Student: What surface does this nanobody cover on its target, an ABM domain-containing protein from Psilocybe?

The target sequence is: MSSTQFVEHVSFVASEAFLADNALFDQLKAWLDKNGEGVFLGFDVQDPTHAHAFVLWQSFEHLINASQHPDFLPGFMTPFSALVASGLTVLHIDFDGNPTTAFSAPVTELSVVTPKEGHTQEEVNAIITQFKESAAAVPGVHTPLVWGNIRKTVEYALAAGWDSVEAHLNAVTVPPVDALAGRLFGISDVVVKHITLKKV

The starting nanobody is: QVQLQESGGGLVQAGGSLRLSCAASGRTFSNASFAWFRQTPGKEREFVAAINWSGSNTLYADSVKGRLTISRGNAKNTVSLQMNVLKPDDTAVYYCAAYLVEDDDSSFYWGQGTQVTVSS

Predicted structure:
């Protein structure tokens, strides 16, 4: 059984410099390698100007300690800001297991799930548990899926690996996944992103 | 929701001065590190200056050393950029960026920018 994994998800509209030369990330990578537990970087499938980075940290406390280190300004602040044009979002997620399979797949699904008014986190968790239990029979999915709370919100994140965007979209149209998806959309708002990630 | 708001931009003659400010609003933060960047049309965004959470460490781009000074306000959520001996090459949109820490969370934020125009 895997322990929980604290993950920092960062997304943004990439700067023209970053789009032109992804090696611009290398300066930030050096700082992240020194302080974190691994980084997956890539771009949104539907919007290739939108970058996504998933940083594995040993804990939230390790992230904060790293941000207080003397090299934070030249190692993080400066090189990170050069990558970003706009639209910056940061999520802190406590996944229920190791997300590496999902992040290493040809396509990574990131789904952010918010219970609608009148519905509970327990109801949402029950549906996601059934998704996870059904996953081994689903064509094109890379098991395991990981699921976790997004800190300071009522929202949850699901990360899943797929052979392709089409494999995911097909899966939600056939039993038993179609019924589970319908139930989830009935009680929650779901925002889905597809991302092509590489470990960097 | 946290927002960064820059202020103090405007039009100034070469050799003049401006003071930019950036404030994080929406929450009180225990720690904050700030940076300033600038961008002109057709050029890449350029690092200008940064200051750490305690104010003990600063970093400047070579092109602005001795003319621009980053400093913290008494409030944890504010930063200033004093700009002296301004040159036409300093004309740009100036952006504030911040890494802000609460007791049990942290995040990075980016401002909308403020225009500085230096005329000869």
């Amino acid at each position: 059984m895997s322990s929980t994994q604290f993950v920092e998800h960062v997304s943004f509209v990439a700067s023209e410099a970053f789009l032109a030369d992804n090696a611009l990330f290398d300066q930030l990578k050096a700082w992240l390698d020194k302080n974190g537990e691994g980084v997956f970087l890539g771009f949104d499938v539907q919007d290739p100007t939108h970058a996504h980075a998933f940083v594995l940290w040993q804990s939230f406390e390790h992230l904060i300690n790293a941000s207080q280190h003397p090299d934070f300004l030249p190692g993080f602040m400066t090189p990170f800001s050069a990558l970003v044009a706009s639209g910056l979002t940061v999520l802190h997620i406590d996944f229920d297991g190791n997300p590496t399979t999902a992040f290493s797949a040809p396509v990574t699904e990131l789904s952010v799930v918010t219970p609608k008014e009148g519905h509970t986190q327990e109801e949402v968790n029950a549906i996601i548990t059934q998704f996870k239990e059904s996953a081994a029979a689903v064509p094109g999915v890379h098991t395991p899926l990981v699921w976790g709370n997004i800190r300071k919100t009522v929202e949850y994140a699901l990360a899943a690996g797929w052979d392709s965007v089409e494999a995911h979209l097909n899966a939600v149209t056939v039993p038993p996944v179609d019924a589970l998806a319908g139930r989830l959309f009935g009680i929650s708002d779901v925002v889905v992103k597809h991302i092509t990630l590489k470990k960097v | 929701q946290v927002q960064l708001q820059e202020s103090g931009g405007g039009l100034v003659q070469a050799g003049g001065s401006l003071r930019l400010s950036c404030a994080a609003s929406g929450r009180t933060f225990s720690n904050a590190s700030f940076a300033w960047f600038r961008q002109t049309p057709g050029k890449e965004r350029e690092f200008v200056a940064a200051i750490n959470w305690s104010g003990s460490n600063t970093l400047y781009a070579d092109s602005v050393k001795g003319r621009l000074t980053i400093s913290r306000g008494n409030a944890k959520n504010t930063v200033s950029l004093q700009m002296n001996v301004l040159k036409p090459d300093d004309t740009a949109v100036y952006y504030c960026a911040a890494y802000l820490v609460e007791d049990d969370d942290s995040s990075f934020y980016w401002g909308q920018g403020t225009q500085v125009t230096v005329s000869s």

Tutor: It covers a largely helical, hydrophobic patch including target Phe72, Leu73, Met77 and Phe80, and reaches His92 on a strand and Lys152 in a loop. All structures and outcomes here are computed predictions, with no experimental measurement behind them. Numbering runs sequentially along each chain, and each mutant is compared with the template, the best design so far.

Student: What happens with binder serine 33 to methionine in CDR1, plus isoleucine 51 to alanine in CDR2?

Tutor: The mutant scores far below the template. Originally, Ser33 rests against target Phe72, and Ile51 grazes target Leu73. The mutant has no reliable modelled pose, so neither edit can be singled out.

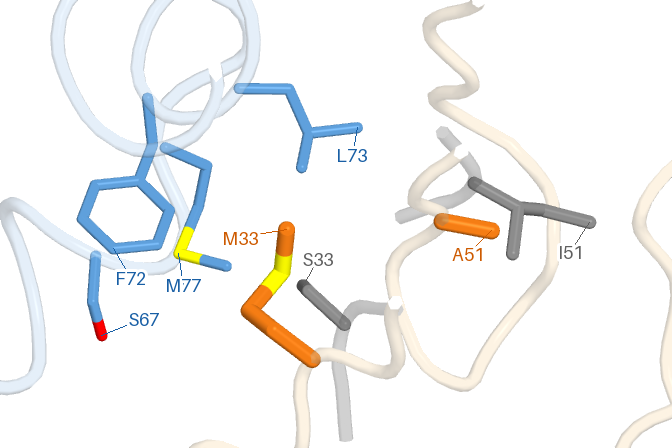
Serine 33 to methionine and isoleucine 51 to alanine, with old side chains gray, new ones orange, and target residues including Phe72 and Leu73 blue. Dashes in these pictures mark polar contacts in a single prediction; the discussion ignores those that don't recur across predictions.

Student: What about tyrosine 99 to valine in CDR3?

Tutor: Predicted affinity decreases. Tyr99 lies against target Ser67 and Phe72, whereas valine meets Phe72, Leu73 and Met77 in a shifted pose. Binder Phe37 loses target Ser81, and binder Phe47 trades Thr78 for Pro74. The large aromatic ring may help set how the whole nanobody sits.

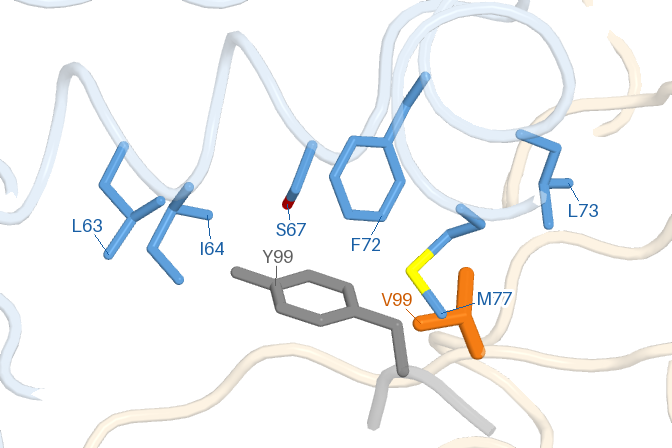
Tyrosine 99 to valine, with target Ser67, Phe72, Leu73 and Met77.

Student: And aspartate 103 to proline with serine 106 to asparagine, both in CDR3?

Tutor: Predicted affinity decreases sharply. In the template, Asp103 brushes target Phe60, and the Ser106 backbone hydrogen-bonds to target His92. The mutant cannot be placed with confidence. Proline might restrict the loop's shape, but either edit could be responsible.

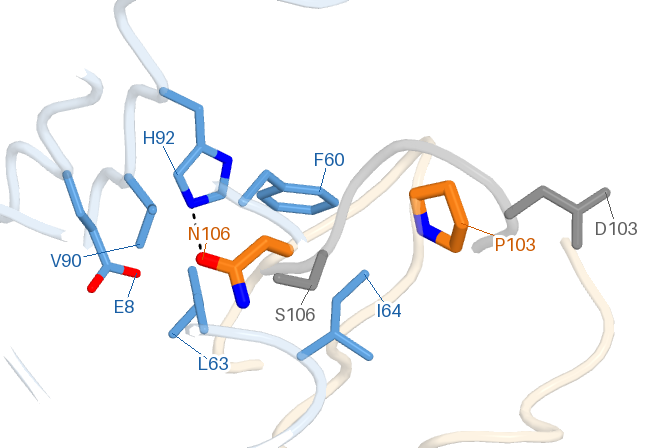
Aspartate 103 to proline and serine 106 to asparagine, with target Phe60, Val90 and His92.

Student: How do isoleucine 51 to leucine and leucine 59 to isoleucine fare together in CDR2?

Tutor: They score far below the template. Beforehand, Leu59 sits against target Pro74 and Ile51 hardly reaches Leu73; afterwards, no dependable pose emerges. Both edits preserve size and hydrophobicity, so branching may matter at one or both sites.

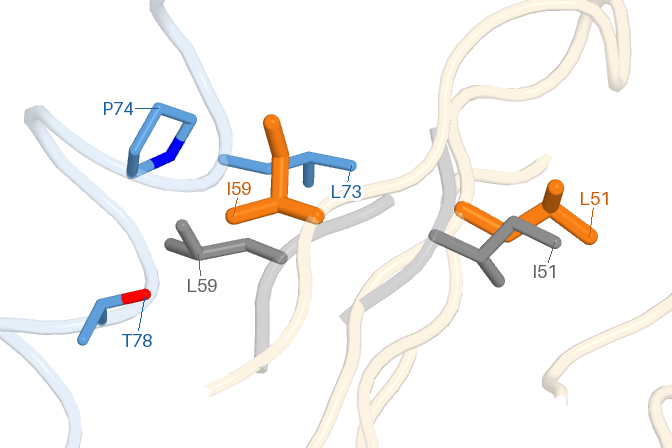
Isoleucine 51 to leucine and leucine 59 to isoleucine, with target Leu73, Pro74 and Thr78.

Student: What does serine 106 to arginine do?

Tutor: It causes a large decrease in predicted affinity. Ser106 bonds to target His92 through its backbone, while the arginine mutant has no convincing placement. This turn of the loop may need a small residue, which would also fit the mutant containing Asn106.

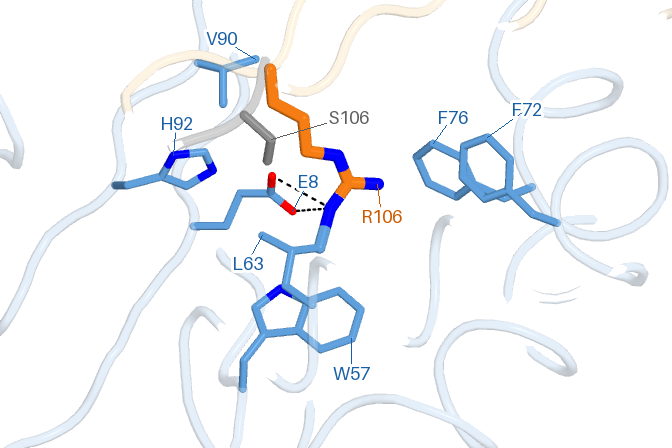
Serine 106 to arginine, with target Glu8, Val90 and His92.

Student: And phenylalanine 108 to tryptophan in CDR3?

Tutor: This mutant scores above the template and replaces it. Trp108 keeps phenylalanine's contacts with target Met77, Phe80 and Leu88 and adds Ser81, so the broader ring probably covers this mostly hydrophobic patch more fully. Elsewhere, binder Tyr99 reaches Phe80, and binder Asp103 gains packing against Phe60 and a salt bridge to Arg151. Binder Asp104 loses its salt bridge to Lys152.

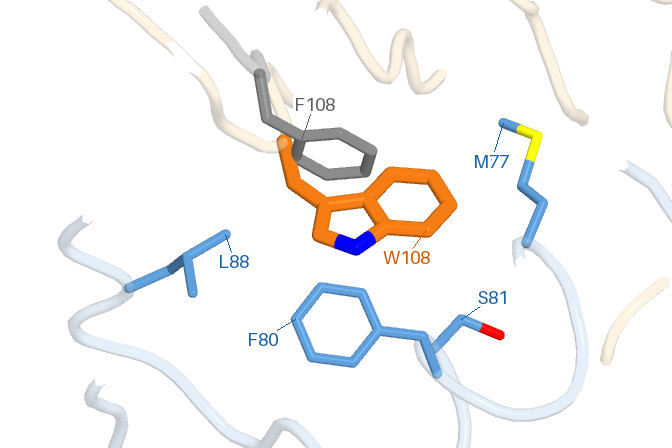
Phenylalanine 108 to tryptophan, with the old binder laid onto the new pose beside target Met77, Phe80, Ser81 and Leu88.

Student: What about aspartate 104 to glycine in the same loop?

Tutor: Predicted affinity increases greatly, and Gly104 joins Trp108 in the template. Asp104 leans on target Lys152, whereas glycine makes a backbone hydrogen bond to target His92. Lacking a side chain, glycine allows unusual backbone angles, which may let the loop settle against the strand. Binder Asn31 also gains a hydrogen bond to Ser67, while binder Arg45 loses one to the Val84 backbone.

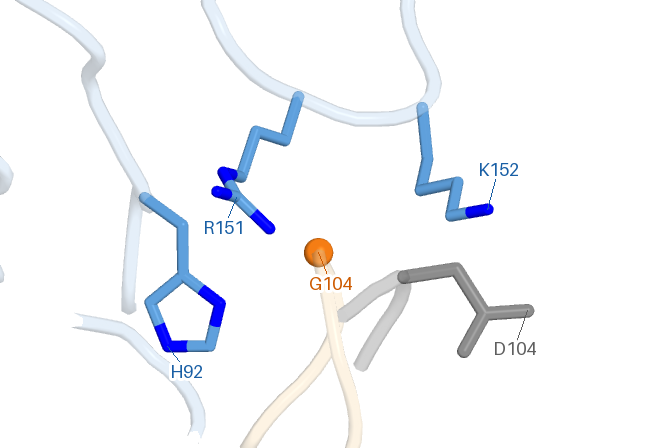
Aspartate 104 to glycine, with target His92, Arg151 and Lys152.

Student: How does glutamate 102 to aspartate in CDR3 compare?

Tutor: It scores level with the template and is not kept. Either side chain only skims target Phe60 and His92, so shortening it while keeping the charge apparently changes little.

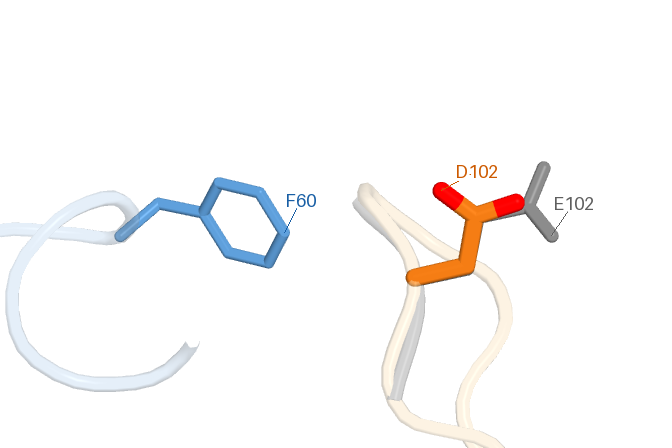
Glutamate 102 to aspartate, with target Phe60.

Student: What about serine 33 to arginine with phenylalanine 34 to glutamine in CDR1?

Tutor: The pair scores below the template. Arg33 keeps serine's contacts with target Phe72 and Met77, adding Leu73 and a hydrogen bond to the Ser67 backbone. However, binder Asn31 loses its bonds to Ser67 and Gln68. Phe34 grazes target Met77, and Gln34 has no lasting contact. Position 34 usually faces a nanobody's core, so a polar residue might unsettle the loop, though the edits are not separated here.

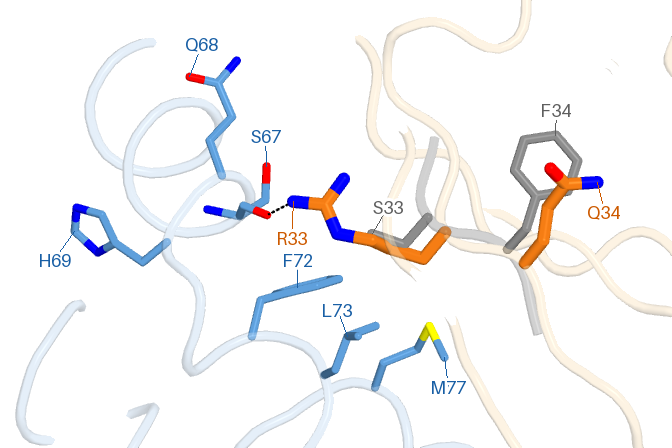
Serine 33 to arginine and phenylalanine 34 to glutamine, with target Ser67, Gln68, Phe72, Leu73 and Met77.

Student: And asparagine 31 to glycine, also in CDR1?

Tutor: Predicted affinity is about unchanged, so the template stays. Asn31 hydrogen-bonds to target Ser67 and Gln68, while glycine makes no consistent contact. Those bonds may offer little advantage over bonds to water, or new ones from framework Glu44 and Arg45 to the target backbone may compensate.

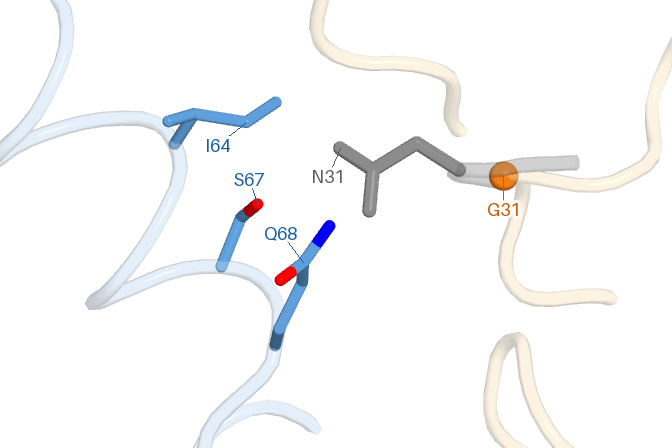
Asparagine 31 to glycine, with target Ile64, Ser67 and Gln68.

Student: What follows from aspartate 103 to tyrosine in CDR3?

Tutor: Predicted affinity decreases steeply. Asp103 nestles against target Phe60 and Lys152 and forms a salt bridge with Arg151; with tyrosine, the pose is uncertain. Losing the negative charge beside these basic residues, adding bulk, or both could explain it.

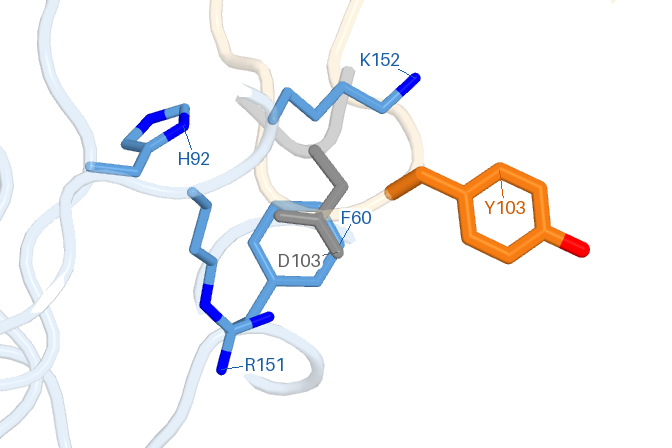
Aspartate 103 to tyrosine, with target Phe60, Arg151 and Lys152.

Student: How about serine 33 to lysine in CDR1?

Tutor: It scores about the same as the template, which keeps serine. Lysine retains target Phe72 and Met77 and adds Leu73 and a bond to the Ser67 backbone, but binder Asn52 loses Leu73 and binder Trp53 loses its packing against Gln68. Gains and losses may cancel. Since a long side chain is tolerated, length alone seems unlikely to explain the mutants containing Met33 or Arg33.

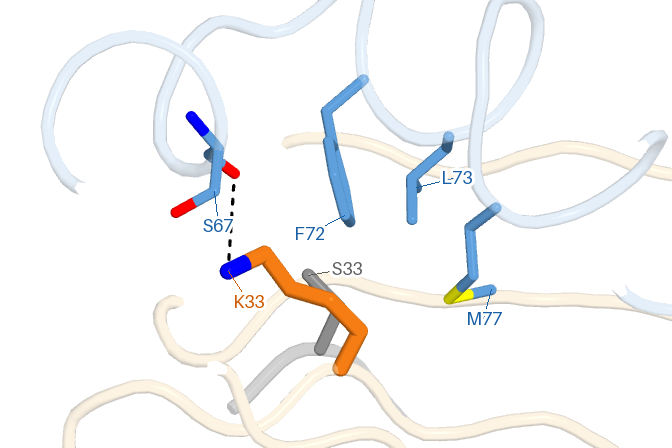
Serine 33 to lysine, with target Ser67, Phe72, Leu73 and Met77.

Student: What if glutamate 102 to aspartate comes with serine 107 to glycine in CDR3?

Tutor: Predicted affinity increases, and both edits enter the template. The contacts remain faint: position 102 adds target Ile64 to Phe60 and His92, and position 107 adds target Val90 to Leu88. Binder Trp108 even loses Phe80, so contacts do not explain the gain. Because Asp102 alone is neutral, Gly107 probably contributes, by itself or with Asp102, perhaps by relaxing the loop.

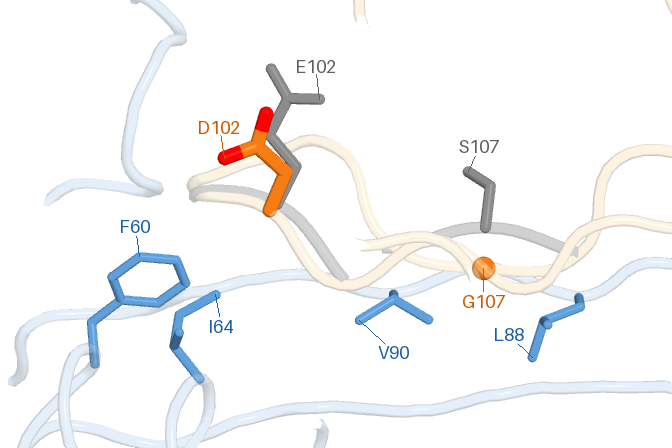
Glutamate 102 to aspartate and serine 107 to glycine, with target Phe60, Ile64, Leu88 and Val90.

Student: And glycine 104 to aspartate, restoring the starting residue?

Tutor: That mutant scores below the template, so glycine stays. The backbone bond to target His92 gives way to contact with Lys152, and the design suffers even though binder Trp108 regains Phe80. This supports the idea that glycine helps the backbone approach the strand.

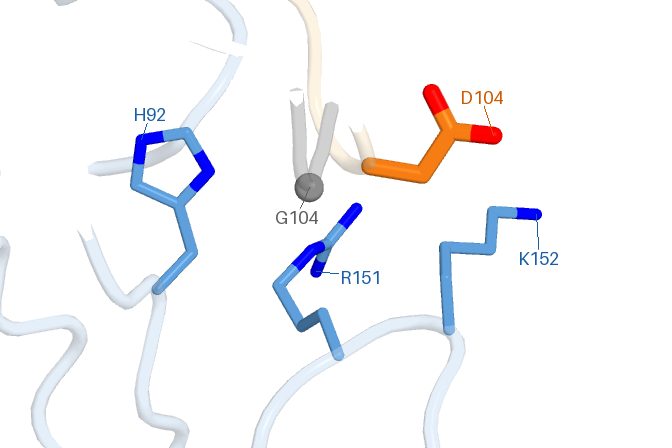
Glycine 104 to aspartate, with target His92, Arg151 and Lys152.

Student: What does aspartate 103 to glutamate do?

Tutor: Predicted affinity holds steady, and the template keeps aspartate. Glutamate preserves the salt bridge to target Arg151 and the contacts with Phe60 and Lys152, and also lies against Arg151. Alongside the tyrosine result, this suggests that charge matters more than exact length.

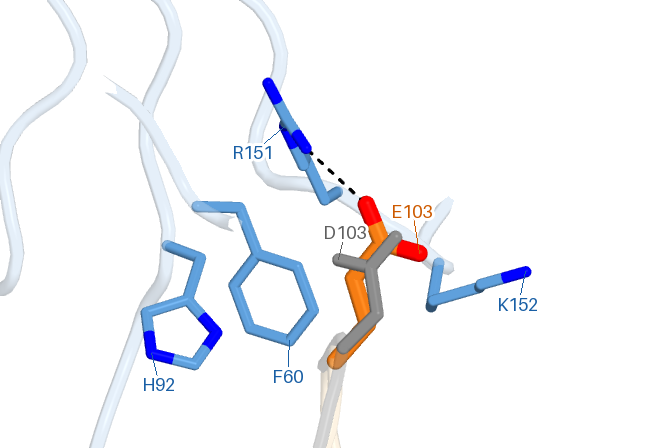
Aspartate 103 to glutamate, with target Phe60, Arg151 and Lys152.

Student: Which design is best overall?

Tutor: The one combining phenylalanine 108 to tryptophan, aspartate 104 to glycine, glutamate 102 to aspartate and serine 107 to glycine. It scores far above the start, with a confidently predicted interface.

Its sequence is: QVQLQESGGGLVQAGGSLRLSCAASGRTFSNASFAWFRQTPGKEREFVAAINWSGSNTLYADSVKGRLTISRGNAKNTVSLQMNVLKPDDTAVYYCAAYLVDDGDSGWYWGQGTQVTVSS

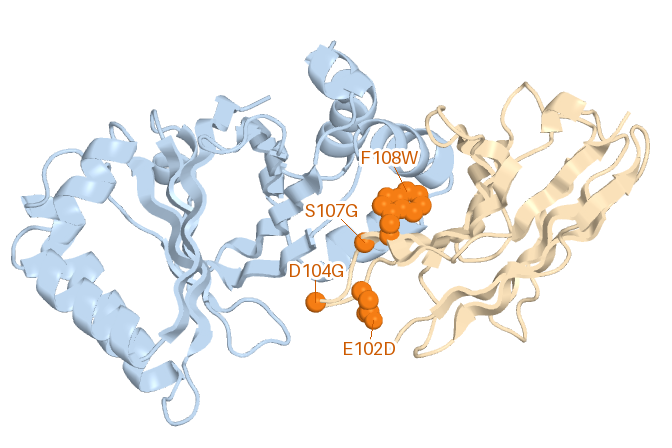
The whole final complex, with the target pale blue, the binder pale orange, and side chains that differ from the start as orange spheres.

Student: What does this target want from a binder?

Tutor: The predictions favor large aromatics over the hydrophobic helical surface: binder Tyr99 against Phe72, Phe76 and Phe80, and binder Trp108 against Met77, Ser81 and nearby Leu88. Between them, they favor an acidic residue at 103 for target Arg151, Gly104 for a backbone bond to target His92, a small Ser106 beside target Val90, and Gly107 paired with Asp102. CDR2 covers target Leu73 and Pro74, while binder positions 31 and 33 tolerate some change.

They argue against valine at 99, tyrosine at 103, aspartate at 104 and arginine at 106. Edits to binder Phe34, Ile51 and Leu59 also warrant caution, although that evidence comes only from paired edits.